# A nanobody against a Haloprofundus DUF7344 protein

The starting design is a 117-residue nanobody (VHH) that the model cannot place with confidence on its target, a DUF7344 domain-containing protein from Haloprofundus. Structures and binding effects here are all predictions, and experiments could show otherwise.

Target sequence: MTHDDTRTTEAIPPRVQLNGVFVTLASTTRRWLLLDLIERSPREERTVSEELAAVWGVDRGRVQTQLRHVHLPKLVAAGYVQWDETTGEIRRGPALSEVEPVLQLLDDNADSLPGRWP

Starting nanobody: QVQLAESGGGLVQPGGSLRLSCSASGGNYRFGYWGWYRQAPGKQRELVASIYRVLGGATNYADSVKGRFTISRDNVEKRVYLEMNNLKPEDTAVYYCNARRFSTDYWGQGTQVTVSS

Predicted structure:
């Protein structure tokens, strides 16, 4: 017997599923970027790479490579980010508002989290 | 409930300096954005300087204050500062602290800065 769609799908659309949210948030880079986009959009990819590199004290080129090939594709696939690969423009995606309550819950309780937040 | 409190305003002669401070109390202190705004009588409130939590504390300044004013923040104490140097009579205004958390803005009650001979 397959799962009943009325019990599983109607209550939680795929892009709002909690497992997917936590997979997306399992990266410090993605948490910082989503927090940034909530406050200001659009952003420019090179500028974001420079700022992230400064925050972590690492090479900008390495950050930009990871951003372009790992993080932005994941965020775009989840609908949290819209990214124009040609211009380097990064904007809020249509689903960003759905992850915002989770980010706010974690941010409100950051002192109870293990390690550093975000 | 988050409350913002400004301090450091006052009367100063042209060419003088002041340091404004703003602190947050009564709630969640993790703001993504801090801003200083000012409003002179009969004019609209205008952005003076802003600073973001993310990405190295990126800053922005109004053209009229660039090079004279510096915004900074203290993440440990949940404070933001505005260092104002080479003050001019046109800087006379009530200065307001603004902090933003997600989609919510918080405002202080303002501190008067008067630059007069």
């Amino acid at each position: 017997m397959t799962h009943d769609d009325t019990r599983t799908t109607e209550a939680i659309p795929p892009r709002v599923q909690l497992n997917g949210v936590f997979v997306t948030l399992a990266s410090t880079t993605r948490r910082w970027l989503l927090l940034d986009l909530i406050e200001r959009s659009p952003r420019e990819e090179r500028t974001v790479s420079e700022e992230l590199a400064a925050v972590w004290g690492v090479d900008r080129g390495r950050v930009q490579t990871q951003l372009r090939h790992v993080h932005l594709p994941k965020l775009v696939a989840a609908g949290y980010v819209q990214w124009d690969e040609t211009t380097g423009e990064i904007r809020r995606g249509p689903a960003l508002s759905e992850v915002e309550p989770v980010l706010q819950l974690l941010d409100d309780n950051a002192d109870s989290l293990p390690g550093r937040w975000p | 409930q988050v409350q913002l409190a400004e301090s450091g305003g006052g009367l100063v002669q042209p060419g003088g300096s002041l340091r404004l401070s703003c602190s947050a109390s009564g709630g969640n202190y993790r703001f993504g954005y801090w801003g200083w705004y000012r409003q002179a009588p009969g004019k609209q409130r205008e952005l003076v300087a802003s600073i973001y939590r993310v990405l190295g504390g990126a800053t922005n300044y109004a053209d009229s204050v660039k090079g004279r004013f510096t915004i900074s923040r203290d993440n440990v104490e949940k404070r933001v500062y505005l260092e104002m140097n080479n003050l001019k009579p046109e800087d006379t205004a009530v200065y307001y602290c603004n902090a933003r958390r997600f989609s919510t803005d918080y405002w202080g009650q303002g501190t008067q800065v008067t630059v007069s001979s």

Numbering is sequential along each chain, with no antibody scheme applied. Each trial edits the nanobody and is compared with the current lead, initially the starting design.

## Across the CDR loops

Trial 1 is Arg101→Tyr in CDR3, where the arginine has no assignable partners. Predicted binding is essentially unchanged. The variant also lacks a reliable pose, and the starting design stays the current lead.

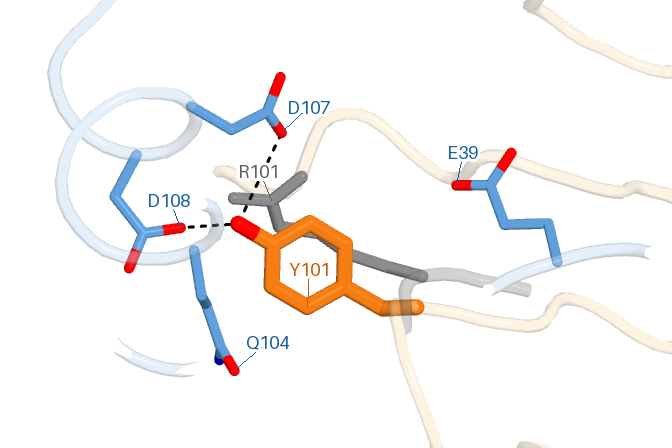
Arg101→Tyr with target Glu39, Gln104, Asp107 and Asp108; the old side chain is gray, the new one orange and the target's residues blue. Only one of the repeated predictions is pictured each time, with dashes for its possible hydrogen bonds; only those that persist from model to model count as bonds in the text.

Trial 2, Gly56→Arg + Arg101→Leu, edits CDR2 and CDR3, neither with known contacts. Predicted affinity is lower. There is no trustworthy pose to explain why.

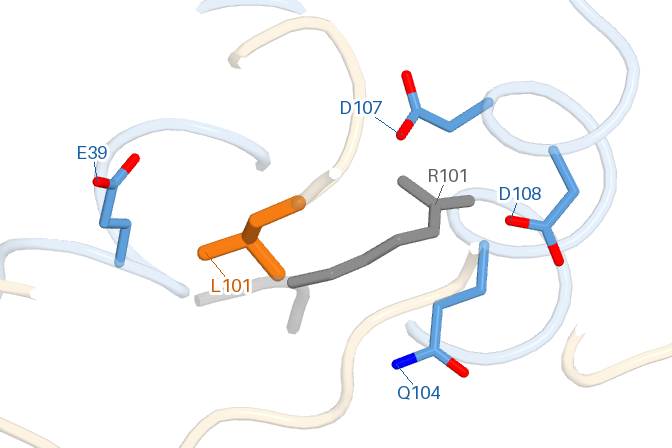
Arg101→Leu with target Glu39, Gln104, Asp107 and Asp108.

Trial 3 makes Arg101→Leu alone. The result is a poorer predicted binder, again without a clear placement. The leucine is therefore unfavorable even without the edit at position 56.

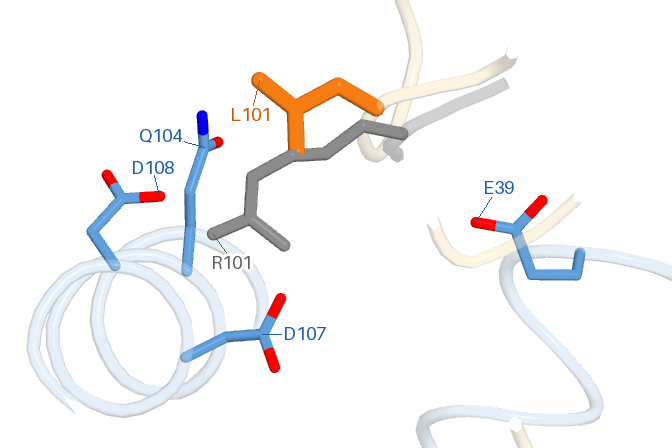
Arg101→Leu shown with target Glu39, Gln104, Asp107 and Asp108.

Trial 4, Arg30→Glu, reverses the charge of a CDR1 residue whose partners are unknown. Predicted affinity stays about level. The pose remains uncertain, and the edit is dropped.

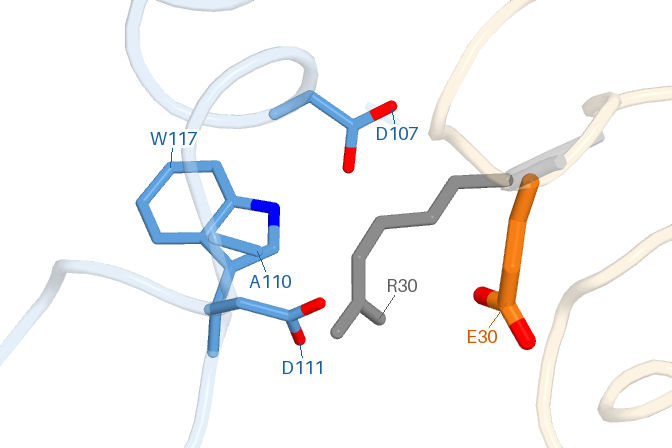
Arg30→Glu with target Asp107, Ala110, Asp111 and Trp117.

Trial 5 combines Gly32→Leu + Leu55→Phe, in CDR1 and CDR2, where no contacts can yet be assigned. The modelled interaction gets stronger, and this variant becomes the current lead. It has a defined pose: Leu32 rests against target Glu39, and Phe55 against target Trp32, Asp36, Glu51 and Leu52. Added nonpolar surface plausibly helps seat the loops on the target's helices, though neither edit can be credited alone.

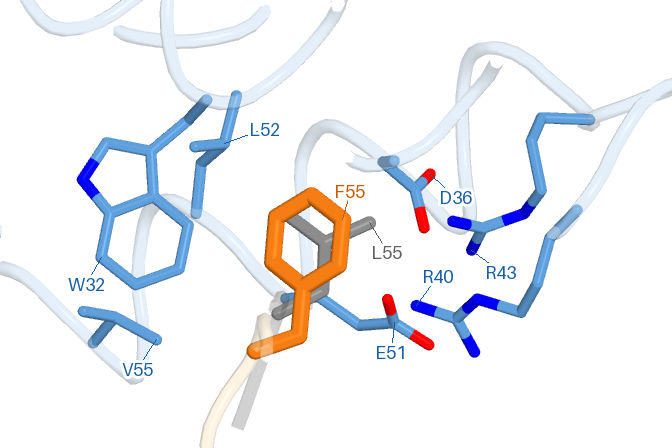
Leu55→Phe with target Trp32, Asp36, Arg40, Arg43, Glu51, Leu52 and Val55.

## CDR3 and CDR2 against the helices

Trial 6 is Phe102→Tyr. This CDR3 phenylalanine nestles among target Leu35, Ile38, Glu100, Leu103, Gln104 and Asp107. Predicted binding is reduced, and the pose becomes uncertain. The added hydroxyl may be crowded, or costly to bury, beside the target's aliphatic side chains.

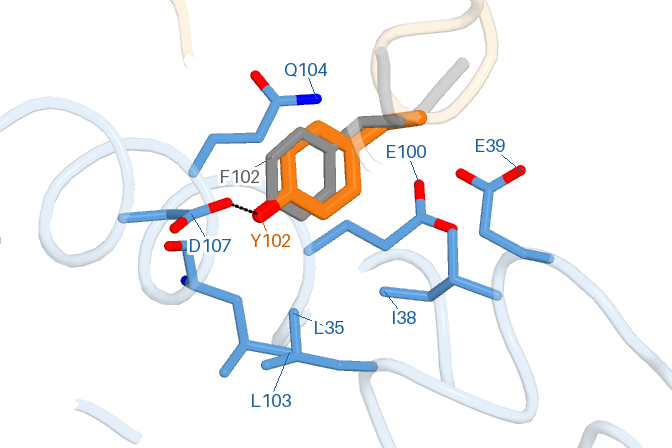
Phe102→Tyr with target Leu35, Ile38, Glu39, Glu100, Leu103, Gln104 and Asp107.

In trial 7, Ser103→Ile replaces a CDR3 serine that only grazes target Glu100. Predicted affinity is much lower, and no reliable pose remains. So light a contact hardly explains the drop, but a bulky, branched side chain may fit poorly beside the carboxylate or distort the loop.

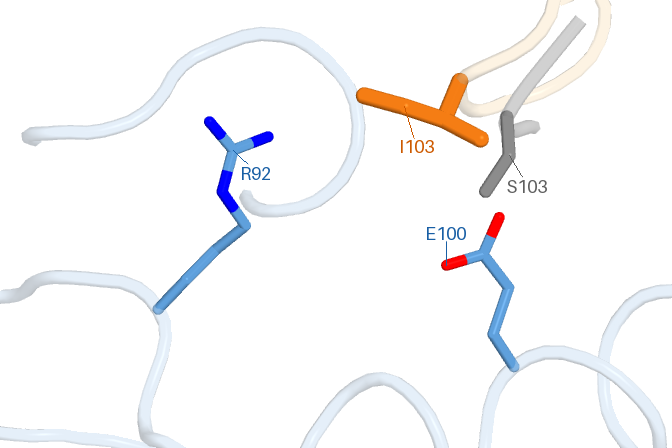
Ser103→Ile, laid onto the earlier design's pose, with target Arg92 and Glu100.

Trial 8 is Arg53→Lys + Phe55→Leu, both in CDR2. Arg53 forms a salt bridge with target Asp107, while Phe55 lies on target Trp32, Asp36, Glu51 and Leu52. The modelled interaction gets much weaker, and the model can no longer place the nanobody confidently. Lysine may not reproduce arginine's geometry, and leucine offers less surface than the ring; either or both could be responsible.

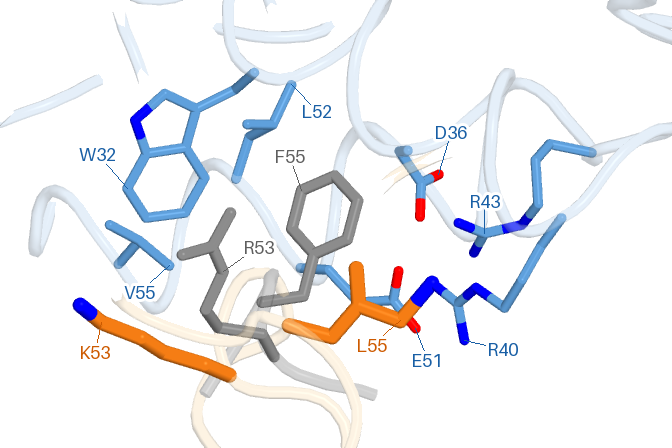
Phe55→Leu + Arg53→Lys with target Trp32, Asp36, Arg40, Arg43, Glu51, Leu52 and Val55.

Trial 9, Phe102→Asp, returns to the ring that sits by target Leu35, Ile38 and Leu103. This is a far poorer predicted binder, with no dependable pose. Aspartate probably forfeits the packing while bringing negative charge near target Glu100 and Asp107. Together with the tyrosine result, this suggests that the site prefers a wholly nonpolar side chain.

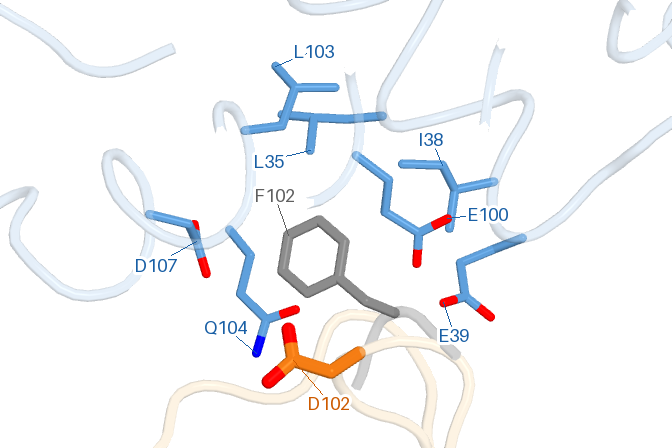
Phe102→Asp, laid onto the earlier design's pose, with target Leu35, Ile38, Glu39, Glu100, Leu103, Gln104 and Asp107.

## CDR3 positions 100 and 101

Trial 10 tries Arg101→Leu on the current lead, where the arginine makes salt bridges to target Asp107 and Asp108. Predicted binding is sharply reduced, and the pose loses definition. Leucine can neither pair with these carboxylates nor hydrogen-bond to them, which likely leaves them poorly satisfied.

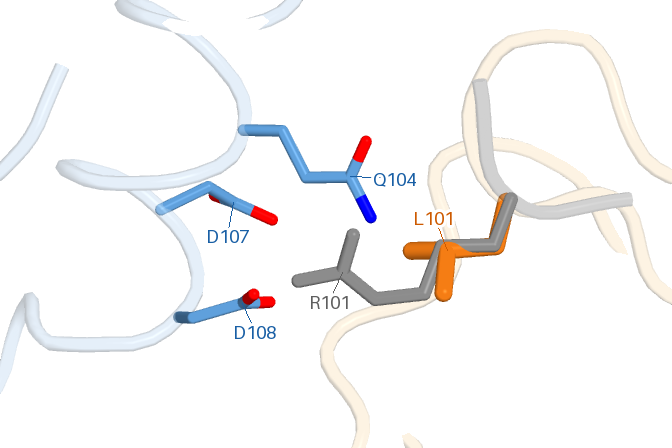
Arg101→Leu with target Gln104, Asp107 and Asp108.

Trial 11, Arg100→Lys, alters the residue that forms a salt bridge with target Glu39. The edit is expected to reduce affinity, and it leaves the placement in doubt. Since the charge is preserved, arginine's reach or its broad hydrogen-bonding group may be what matters.

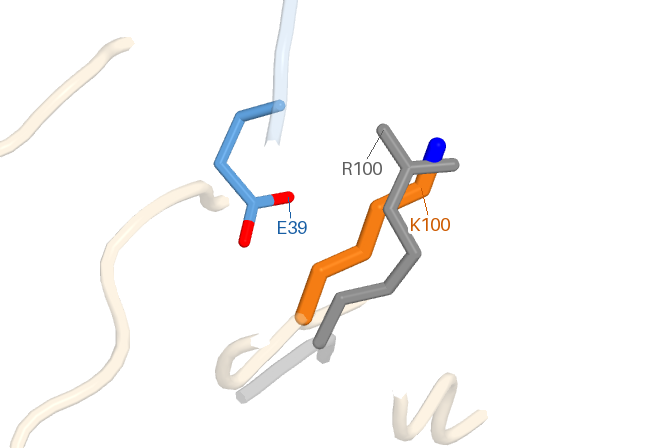
Arg100→Lys with target Glu39.

Trial 12 puts a ring in place of that same partner of target Glu39, with Arg100→Phe. Predicted affinity is far lower, and no pose is convincing. Phenylalanine has neither the charge nor the hydrogen-bond donors, which may be why it fares worse than lysine.

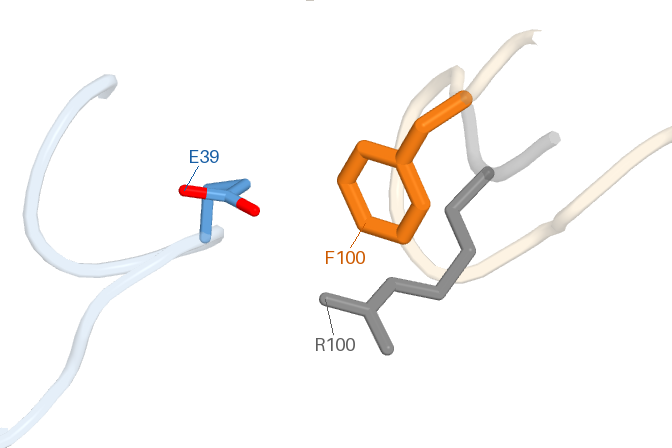
Arg100→Phe with target Glu39.

Trial 13 is Arg101→Tyr, again replacing the arginine paired with target Asp107 and Asp108. Predicted binding is greatly improved, making this the current lead. Tyr101 packs against target Gln104, Asp107 and Asp108 and hydrogen-bonds to the aspartates. The nanobody's Tyr33 and Arg100 also gain packing against target Glu39.

Tyrosine seems to offer a flat packing surface while still satisfying the acids, as leucine cannot. The same edit makes no appreciable difference in trial 1, so its benefit apparently depends on Leu32, Phe55 or both being present.

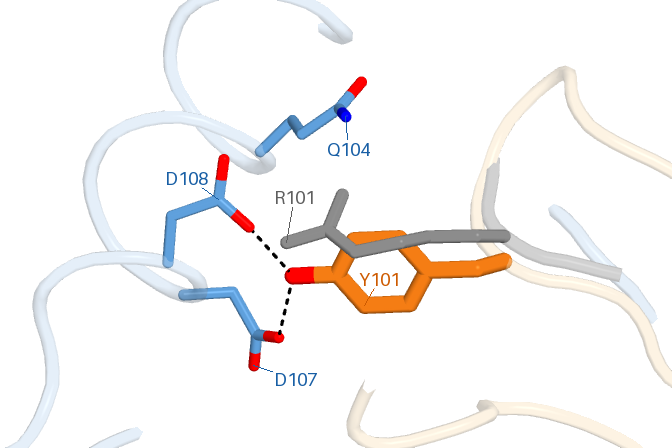
Arg101→Tyr with target Gln104, Asp107 and Asp108.

## CDR2 and CDR3 on either side of target Glu39

Trial 14 is Tyr52→Lys, at a CDR2 tyrosine that leans on target Glu39 and Arg40. The variant is a better predicted binder and takes over as the current lead. Lys52 packs against target Asp36 and forms salt bridges with it and target Glu51, which probably outweighs having the like-charged target Arg43 nearby.

Other contacts shift too. Phe55 now reaches target Leu33, and Ala58 meets target Glu51. Arg100 trades its salt bridge and packing with target Glu39 for a hydrogen bond to that residue's backbone.

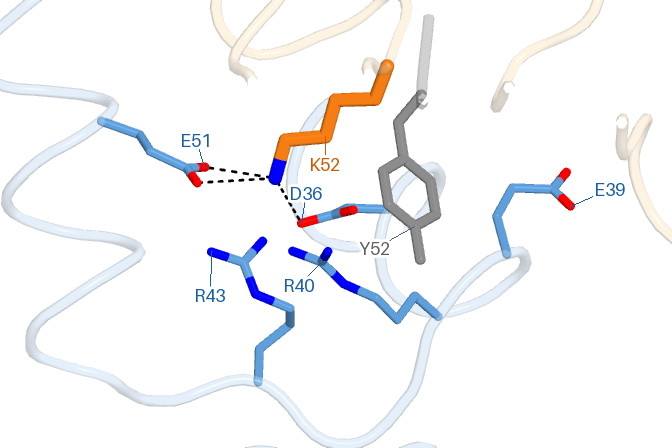
Tyr52→Lys with target Asp36, Glu39, Arg40, Arg43 and Glu51.

Trial 15 pairs Arg100→Asn + Tyr101→His. Arg100 holds the backbone of target Glu39, while Tyr101 lies against target Gln104 and Asp107 and hydrogen-bonds to Asp107 and Asp108. The modelled interaction gets weaker. Asn100 packs against and hydrogen-bonds to target Glu39, but His101 only brushes target Glu39, Gln104, Asp107 and Asp108. Ser103 also loses a backbone hydrogen bond to target Glu100. Histidine may be too short to stand in for tyrosine, though the edits are not tested separately.

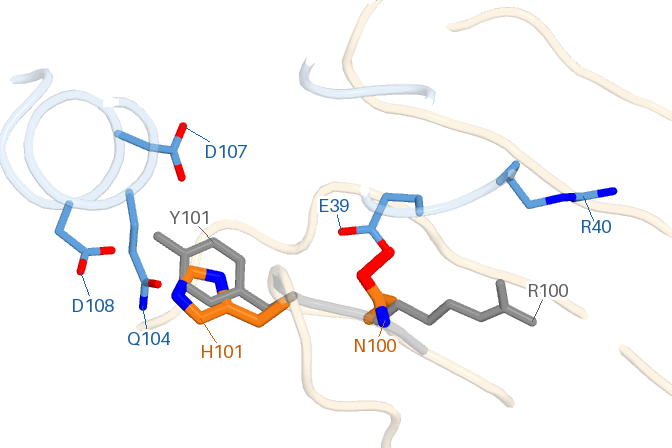
Arg100→Asn + Tyr101→His with target Glu39, Arg40, Gln104, Asp107 and Asp108.

Trial 16 is Val54→Ser + Ser103→Gly. Val54, in CDR2, sits against target Trp32, Leu35 and Pro118, and Ser103 by now hydrogen-bonds to target Glu100 through both side chain and backbone. Predicted binding is strongly reduced, and the pose is no longer reliable. Serine likely suits the nonpolar patch poorly, while glycine removes a hydroxyl and may loosen CDR3. Their separate effects are unknown.

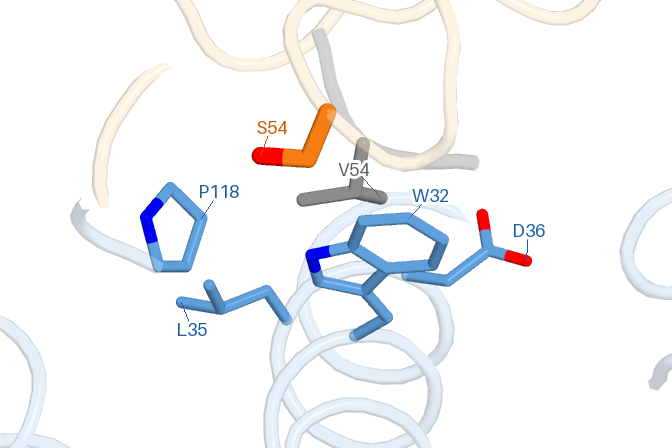
Val54→Ser, laid onto the earlier design's pose, with target Trp32, Leu35, Asp36 and Pro118.

## The interface as a whole

The best design comes from trial 14 and carries Gly32→Leu + Tyr52→Lys + Leu55→Phe + Arg101→Tyr. Its predicted affinity is much higher than the starting design's, and its modelled interface is moderately confident.

Final nanobody: QVQLAESGGGLVQPGGSLRLSCSASGGNYRFLYWGWYRQAPGKQRELVASIKRVFGGATNYADSVKGRFTISRDNVEKRVYLEMNNLKPEDTAVYYCNARYFSTDYWGQGTQVTVSS

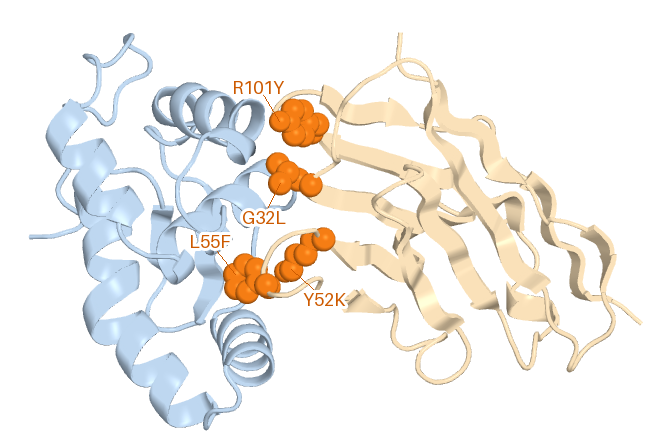
The final complex, with the target pale blue, the nanobody pale orange and side chains that differ from the start as orange spheres.

The predictions favor a binder that covers the nonpolar patches on this target's helices and satisfies the acidic residues around them. Phe102 fills the site by target Leu35, Ile38 and Leu103. Val54 and Phe55 cover the area around target Trp32, and Leu32 and Tyr33 rest on target Glu39, although their individual contributions are not isolated.

At the acidic residues, the favored side chain depends on position. Lysine at nanobody position 52 pairs with target Asp36 and Glu51, and Arg53 with target Asp107. Position 100 does best with arginine and position 103 with a small, polar serine. At position 101, once Leu32 and Phe55 are present, a tyrosine that both packs and hydrogen-bonds outperforms a positive charge.

The predictions argue against adding a hydroxyl or negative charge at position 102, and against purely nonpolar replacements at 100, 101 and 103, all of which face target carboxylates. Even conservative swaps, such as Arg100→Lys and Phe102→Tyr, are expected to reduce affinity.